The target is an amidohydrolase family protein from an Actinomycetes bacterium.

Target sequence: MLQPQVLETLKEIAHLGLTLDYVAINDAHIHAIAQVAGKIPSLKIVVDHAAKPDIAGHVLHPWKESMAALASNPQIFTKFSGFNTLSSPQWTVDDWRPYFEHIIDVFTPNRVMTGSDWPFSALANGYSTVWRAQQELIATLSIADQEKIARTTAINFYSLEI

Starting antibody Fv, numbered sequentially along each chain: VH: EVQLQQSGAELVKPGASVKLSCTASGFTFSKSYIHWVKQRPEKGLEWIGRINPARGTTKYDPKFQDKATITADTSSNTAYLQLSSLTSEDTAVYYCAGEYTSALIYWGQGTTLTVSS VL: DIQMTQSPASLSASVGETVTITCRASGNIFNSLAWYQQKQGKSPQLLVYNAENLADGVPSRFSGSGSGTQYSLKINSLQPEDFGSYYCQHDLNNIWTFGGGTKLEIK

The predicted pose of the binder on its target:
Amino acid sequence: MLQPQVLETLKEIAHLGLTLDYVAINDAHIHAIAQVAGKIPSLKIVVDHAAKPDIAGHVLHPWKESMAALASNPQIFTKFSGFNTLSSPQWTVDDWRPYFEHIIDVFTPNRVMTGSDWPFSALANGYSTVWRAQQELIATLSIADQEKIARTTAINFYSLEI
Amino acid sequence: EVQLQQSGAELVKPGASVKLSCTASGFTFSKSYIHWVKQRPEKGLEWIGRINPARGTTKYDPKFQDKATITADTSSNTAYLQLSSLTSEDTAVYYCAGEYTSALIYWGQGTTLTVSS
Amino acid sequence: DIQMTQSPASLSASVGETVTITCRASGNIFNSLAWYQQKQGKSPQLLVYNAENLADGVPSRFSGSGSGTQYSLKINSLQPEDFGSYYCQHDLNNIWTFGGGTKLEIK
Repeated sequence: MLQPQVLETLKEIAHLGLTLDYVAINDAHIHAIAQVAGKIPSLKIVVDHAAKPDIAGHVLHPWKESMAALASNPQIFTKFSGFNTLSSPQWTVDDWRPYFEHIIDVFTPNRVMTGSDWPFSALANGYSTVWRAQQELIATLSIADQEKIARTTAINFYSLEI
Repeated sequence: EVQLQQSGAELVKPGASVKLSCTASGFTFSKSYIHWVKQRPEKGLEWIGRINPARGTTKYDPKFQDKATITADTSSNTAYLQLSSLTSEDTAVYYCAGEYTSALIYWGQGTTLTVSS
Repeated sequence: DIQMTQSPASLSASVGETVTITCRASGNIFNSLAWYQQKQGKSPQLLVYNAENLADGVPSRFSGSGSGTQYSLKINSLQPEDFGSYYCQHDLNNIWTFGGGTKLEIK
């Protein structure tokens, strides 16, 4: 990520006004993308799956601190998605709650989205247990913040025309 | 009807502390961030910080981090702003405001604080 | 830290005129921008949120626009009640930042 050739490519992406969808699988990846954000403040970055916290292990640290530090970069957004794949097979919505609440606190609804493929994801997921668990957590927010996470944040990040 | 009712004007001496209050009615206090905003005479608005009343978590502008302490009591729907080590620079009107839509929709009437020897 | 520069600092206009107030951010704020009106001696009131959405009860002569780093508030056909101070604000990095304000005075 921090090699000079990669940084020059990322600077070109930023110059063209394009966005970066980034998958972090460990704390080192979170640290690396935070350094990129510092070096290229114009680069629009979204971190998929809230940087894949270990929900199955009920592990909050150091992910919690690392995400808070990452969220200090205003051009970095995150997606609330895929928590079922990070969970044990017998997961419940309460397993997700501490992670969801944390990303809302540190990114705010202005920088959290459920996915870039809305409305297809809403239609495809409308009958699934995963989608219902996501909606249960989102429903704890104000109506306006629910609309941000479901739609407005992605529109603003990707500069979508609706 | 949504209302934010703030405590009355305060006249205090330099070096003292003061605790201002803001009581909400007509909306769910535990689901809204409560903000504090400072306005000195003939000056613009300055954001001090906010609180999530349900979790007790706060955020401050760094300029106010050592000056201000924001707390909330969900049983009384009241938010508080404590200001310490008061100086003449703290003389201002202080507003509380309720967040909705990531904007400050509900504003209290303001509390005038005068710091004078 | 994303700074806000609001211009002009003051503006004189007549009833019936159209005016535009601008805010420039030092970095992309992704349309997370609000506009407030404050009349003399009163609390601020929300006019526009998310750059373009009028708050409830705000007359349609007000409109917000912009994207990226540059945003504007337009007031068509000024009315006597529109004179006062106007502030923009962003909240993107959890540090809410107001612009310096624009005082709109009757000519």

All structures and binding effects described here come from computation, not from measurement.

## VL position 32

Is VL p.Ser32Thr a neutral change as far as binding goes? No, it is predicted to be beneficial. In CDR-L1, serine only grazes Asn110 in a target loop, whereas threonine rests against it. The added methyl group probably fills a small gap while the hydroxyl is retained. This variant becomes the parent sequence.

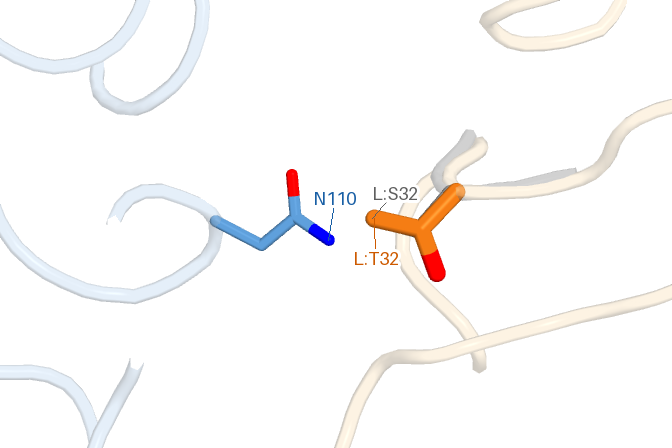
VL p.Ser32Thr beside target Asn110, with the old side chain gray, the new one orange and target residues blue. These views use one predicted model apiece and draw its polar contacts as dashes; the text counts only contacts that most of the models share.

## VH positions 33 and 55

What consequence do VH p.Tyr33Phe and p.Arg55Ile together have for binding? Predicted binding becomes much weaker, and the parent sequence stays. Beforehand, Tyr33 in CDR-H1 has no lasting target contact, while Arg55 in CDR-H2 lies against target Glu101. The variant cannot be placed reliably on the target. Isoleucine may suit that acidic surface poorly, but neither change is tested alone.

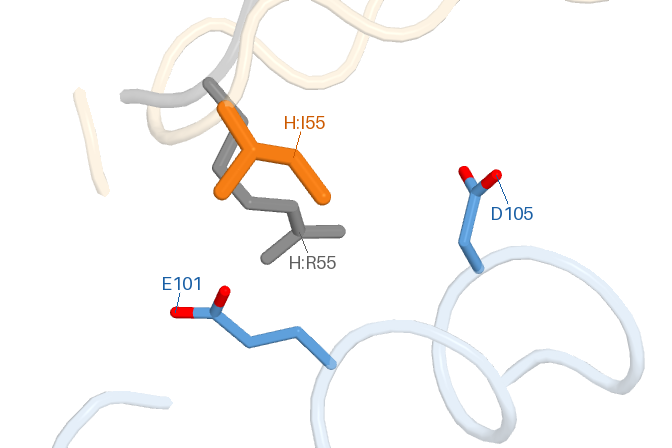
VH p.Arg55Ile with target Glu101 and Asp105.

## VL position 94

Is binding lost with VL p.Asn94Ser? No, it is predicted to be preserved. Asparagine in CDR-L3 hydrogen-bonds to the backbone of target Val106 and leans on Thr108, while the shorter serine merely brushes Thr108. These contacts appear to contribute little. Without a gain, the change is not kept.

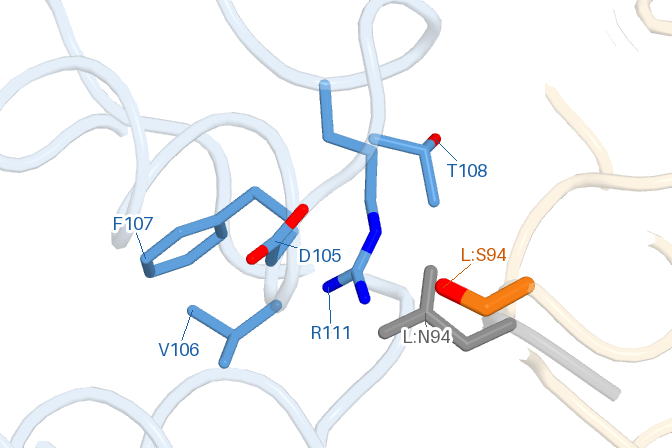
VL p.Asn94Ser with target Asp105, Val106, Phe107, Thr108 and Arg111.

## VL position 92

Is VL p.Leu92Phe neutral for binding? No, the prediction improves, and this becomes the parent sequence. Leucine in CDR-L3 touches target Pro74 and Arg111. Phenylalanine also reaches Phe77 and Asn110, and the backbone hydrogen bond moves from Arg111 to Asn110.

The broader ring may help here, but much else shifts. VH Lys31 and Tyr33 gain contacts with target Ile143, Ser142 and Asp145, while VL Ile2 leaves Pro74, and VL Thr32 and Asp91 give up interactions with Asn110.

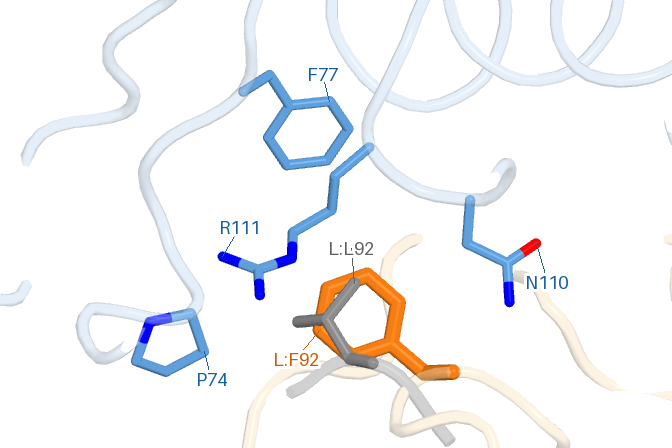
VL p.Leu92Phe with target Pro74, Phe77, Asn110 and Arg111.

## VH position 29

How does VH p.Phe29Ile affect binding? It is predicted to weaken, so the change is dropped. Neither residue at this CDR-H1 position contacts the target consistently. However, VH Lys31 loses its backbone hydrogen bond with target Ile143, and VH Glu99 leaves Ala144. Phenylalanine may support the loop shape that positions these residues.

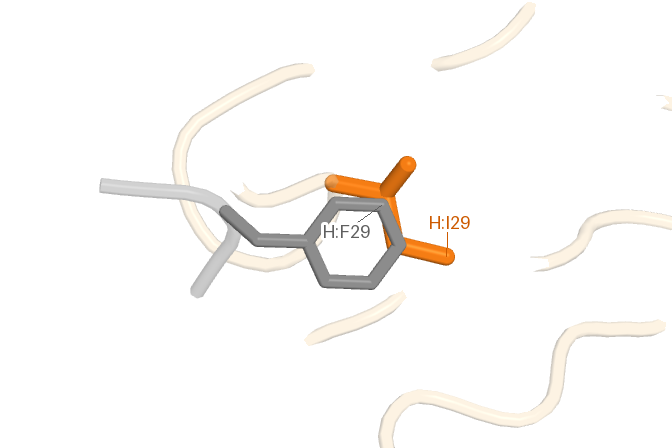
VH p.Phe29Ile, with no target residue close enough to be drawn.

## VL position 53

Is binding lost with VL p.Asn53His? No, the modelled binding holds about level. Neither asparagine nor histidine at this CDR-L2 position engages the target steadily, which probably explains the indifference. The parent sequence keeps asparagine.

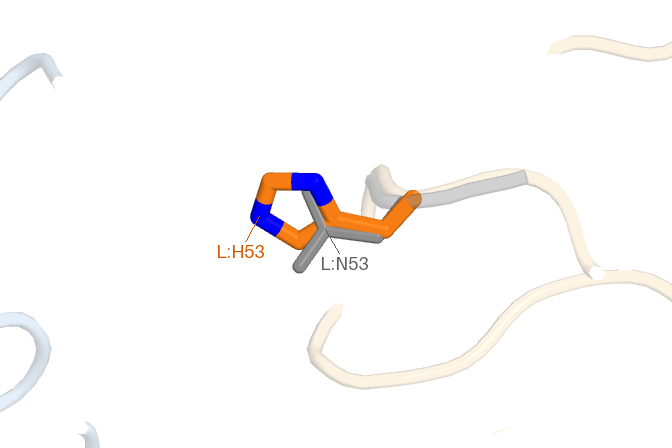
VL p.Asn53His, with no target residue near enough to appear.

## VL position 91

Is VL p.Asp91Asn a neutral change? No, it is predicted to be highly detrimental and is discarded. Aspartate in CDR-L3 forms a salt bridge with Lys148 on a target helix and a backbone hydrogen bond to Asn110. With asparagine, no dependable binding arrangement emerges. The two side chains are nearly the same size, so losing the negative charge is the likely cause.

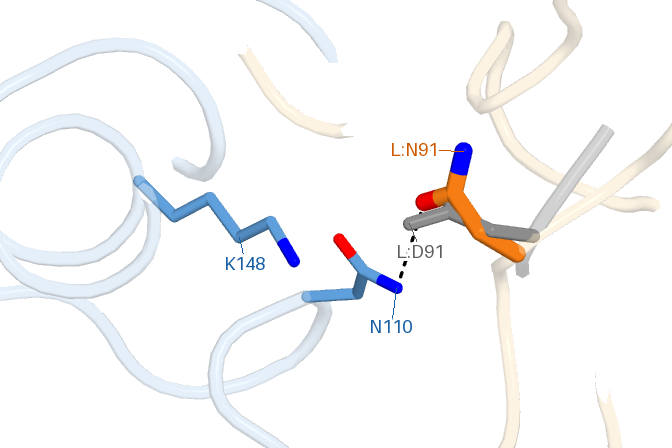
VL p.Asp91Asn with target Asn110 and Lys148.

## VL position 30

What does VL p.Phe30Pro do to binding? Computed binding becomes far weaker, and phenylalanine stays. This CDR-L1 residue nestles among target Lys44, Gln75, Phe77, Asn156 and Phe157, and its backbone hydrogen-bonds to Asn156. The proline variant has no trustworthy placement. Proline removes the aromatic ring and constrains the backbone, and either effect could disrupt this site.

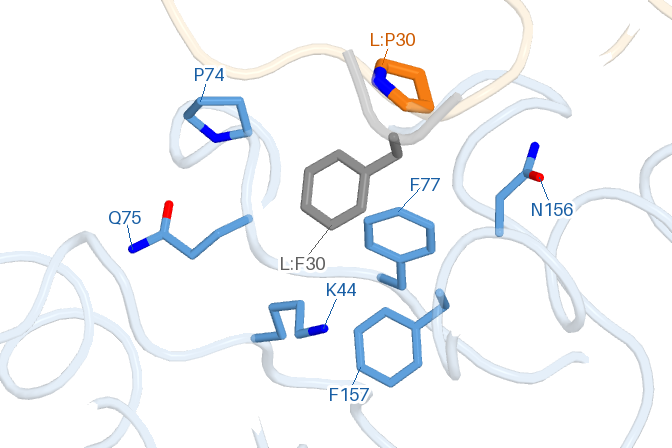
VL p.Phe30Pro laid onto the earlier design's pose, with target Lys44, Pro74, Gln75, Phe77, Asn156 and Phe157.

## VH position 104 and VL position 31

Is binding lost with VH p.Leu104Ser and VL p.Asn31Tyr? No, a large gain is predicted, and both enter the parent sequence. VH position 104 in CDR-H3 has no stable target contact either way. In CDR-L1, Asn31 only skims target Asn156, whereas tyrosine lies against Asn156 and Ser159 and hydrogen-bonds to the latter.

VH Tyr100 and Ser102 also gain backbone hydrogen bonds with target Ala144 and Glu147, respectively. VH Glu99 no longer sits close to the like-charged target Asp145, though VL Asn50 loses its bond to Asn156. Tyrosine's reach offers one explanation, but the serine could be reshaping CDR-H3, so the credit cannot be divided.

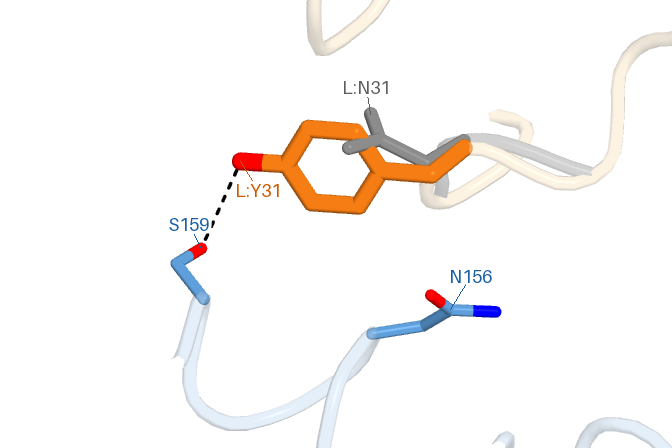
VL p.Asn31Tyr with target Asn156 and Ser159.

## VH positions 55 and 100

Are VH p.Arg55Ser and p.Tyr100Phe together neutral for binding? Yes, they are predicted to be about neutral, and neither is adopted. Arg55 now only glances off target Glu101 and Thr140, and serine makes no regular contact. In CDR-H3, Phe100 keeps tyrosine's contact with target Ile143 and its backbone hydrogen bond with Ala144. Both the arginine and the tyrosine hydroxyl seem dispensable in this parent sequence.

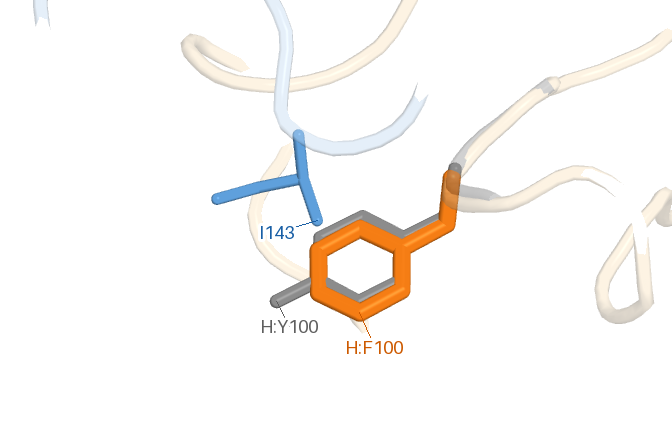
VH p.Tyr100Phe with target Ile143.

## VL position 30 again

What consequence does VL p.Phe30Arg have for binding? It is expected to become much weaker, so the parent sequence stands. Arginine keeps the backbone bond to target Asn156 and the contact with Phe77, but loses Lys44, Gln75 and Phe157. VL Tyr31 also leaves target Ser159, and VL Phe92 leaves Phe77. A flexible, positive side chain probably fits poorly among aromatic rings and beside a lysine. Together with the proline variant, this suggests that the ring itself matters.

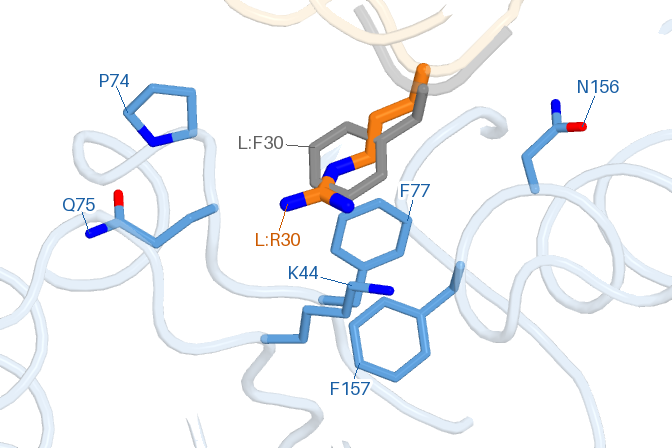
VL p.Phe30Arg with target Lys44, Pro74, Gln75, Phe77, Asn156 and Phe157.

## VH position 102 and VL position 31

Is binding lost with VH p.Ser102Arg and VL p.Tyr31Trp? Yes, predicted binding declines, and both are set aside. VH Arg102 lies against the like-charged target Lys148 and lacks serine's backbone bond to Glu147, although VH Thr101 now touches Glu147. VL Trp31 still meets target Asn156 but loses Ser159, hydrogen bond included. VL Phe30 and Phe92 also slip off target Phe157 and Phe77, respectively. Charge repulsion, the missing tyrosine hydroxyl or both could be responsible.

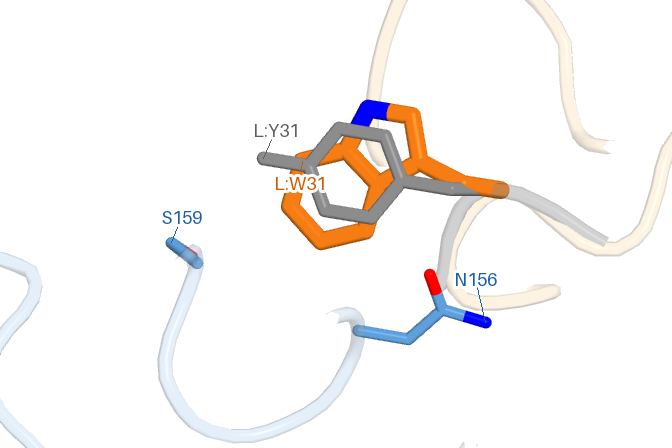
VL p.Tyr31Trp with target Asn156 and Ser159.

## VH position 33

Is VH p.Tyr33Thr neutral as far as binding goes? Yes, the computed effect is roughly neutral, and tyrosine is retained. Tyrosine now rests on target Ser142 and Asp145 and hydrogen-bonds to Asp145, while threonine only just reaches Ser142. Meanwhile, VL Asp91 gains a hydrogen bond to target Asn110, and VL Phe30 loses Phe157. The tyrosine's contacts may be minor, or their loss may be offset.

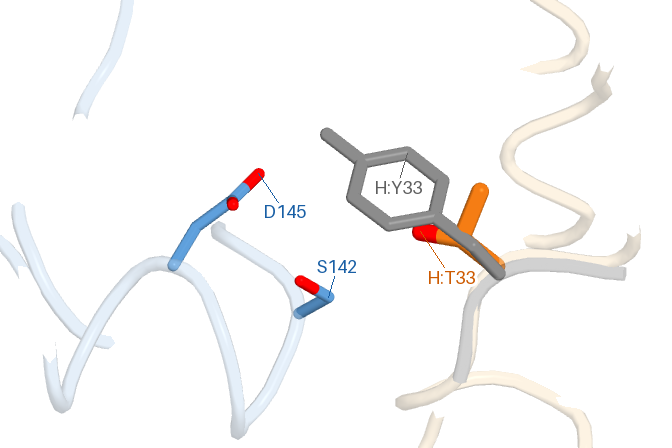
VH p.Tyr33Thr with target Ser142 and Asp145.

## VH position 100

What effect does VH p.Tyr100Leu have on binding? Essentially none is predicted, so the parent sequence is unchanged. Like tyrosine and phenylalanine, leucine sits against target Ile143 and keeps the backbone hydrogen bond with Ala144. A sizeable hydrophobic side chain seems sufficient, aromatic or not.

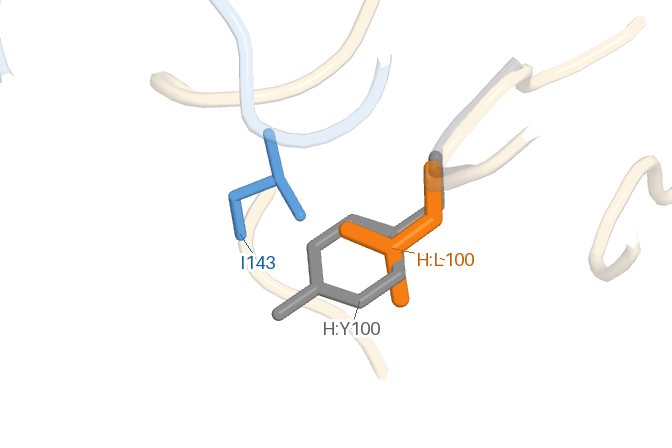
VH p.Tyr100Leu with target Ile143.

## VL position 92 again

Is binding lost with VL p.Phe92Leu? No, it is predicted to stay about the same, and phenylalanine remains. Leucine keeps target Arg111, gives up Pro74 and Phe77, and moves the backbone bond from Asn110 to Thr108. VL Ile2 regains target Pro74 and VL Asp91 gains a hydrogen bond to Asn110, perhaps compensating. Phenylalanine's earlier advantage therefore seems to depend on the surrounding sequence.

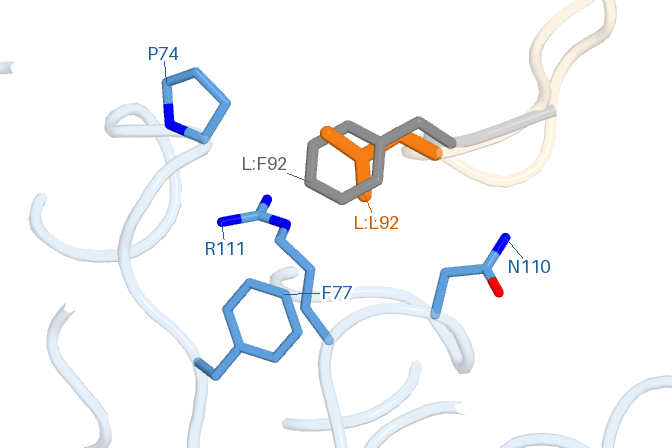
VL p.Phe92Leu with target Pro74, Phe77, Asn110 and Arg111.

## What the target wants

The best design carries VH p.Leu104Ser with VL p.Asn31Tyr, p.Ser32Thr and p.Leu92Phe. It is predicted to bind far better than the start, with a confidently modelled interface.

Final sequence: VH: EVQLQQSGAELVKPGASVKLSCTASGFTFSKSYIHWVKQRPEKGLEWIGRINPARGTTKYDPKFQDKATITADTSSNTAYLQLSSLTSEDTAVYYCAGEYTSASIYWGQGTTLTVSS VL: DIQMTQSPASLSASVGETVTITCRASGNIFYTLAWYQQKQGKSPQLLVYNAENLADGVPSRFSGSGSGTQYSLKINSLQPEDFGSYYCQHDFNNIWTFGGGTKLEIK

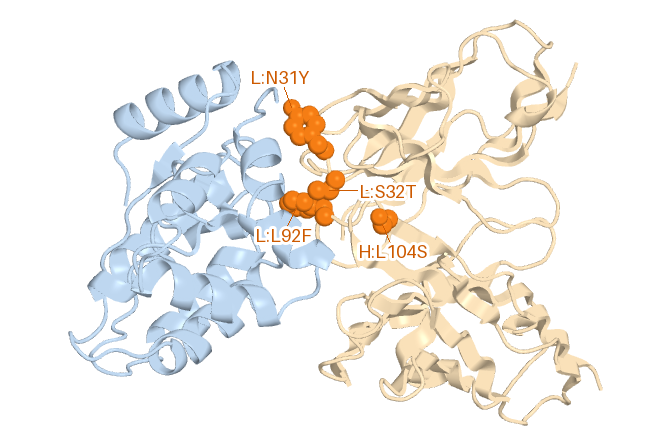
The whole final complex, with the target pale blue, the binder pale orange and side chains that differ from the start as orange spheres.

The predictions favor an aromatic ring at VL 30, against target Phe77 and Phe157, and a negative charge at VL 91, facing Lys148. They also favor threonine at VL 32 beside Asn110, and tyrosine at VL 31 reaching Ser159, though the latter's gain comes only in combination with VH Ser104. VL 92 suits a large hydrophobic residue, with phenylalanine's edge depending on context.

VH holds target Ile143, Ala144 and Glu147 largely through the backbone of Lys31, Tyr100 and Ser102. VH 100 accepts tyrosine, phenylalanine or leucine, while VH Phe29 is worth keeping for its apparent supporting role. VH 33, VL 53 and VL 94 each tolerate the single substitution tried.

The predictions argue against proline or arginine at VL 30, a neutral asparagine at VL 91 and isoleucine at VH 29. They also disfavor pairing VH Phe33 with Ile55, or VH Arg102 with VL Trp31.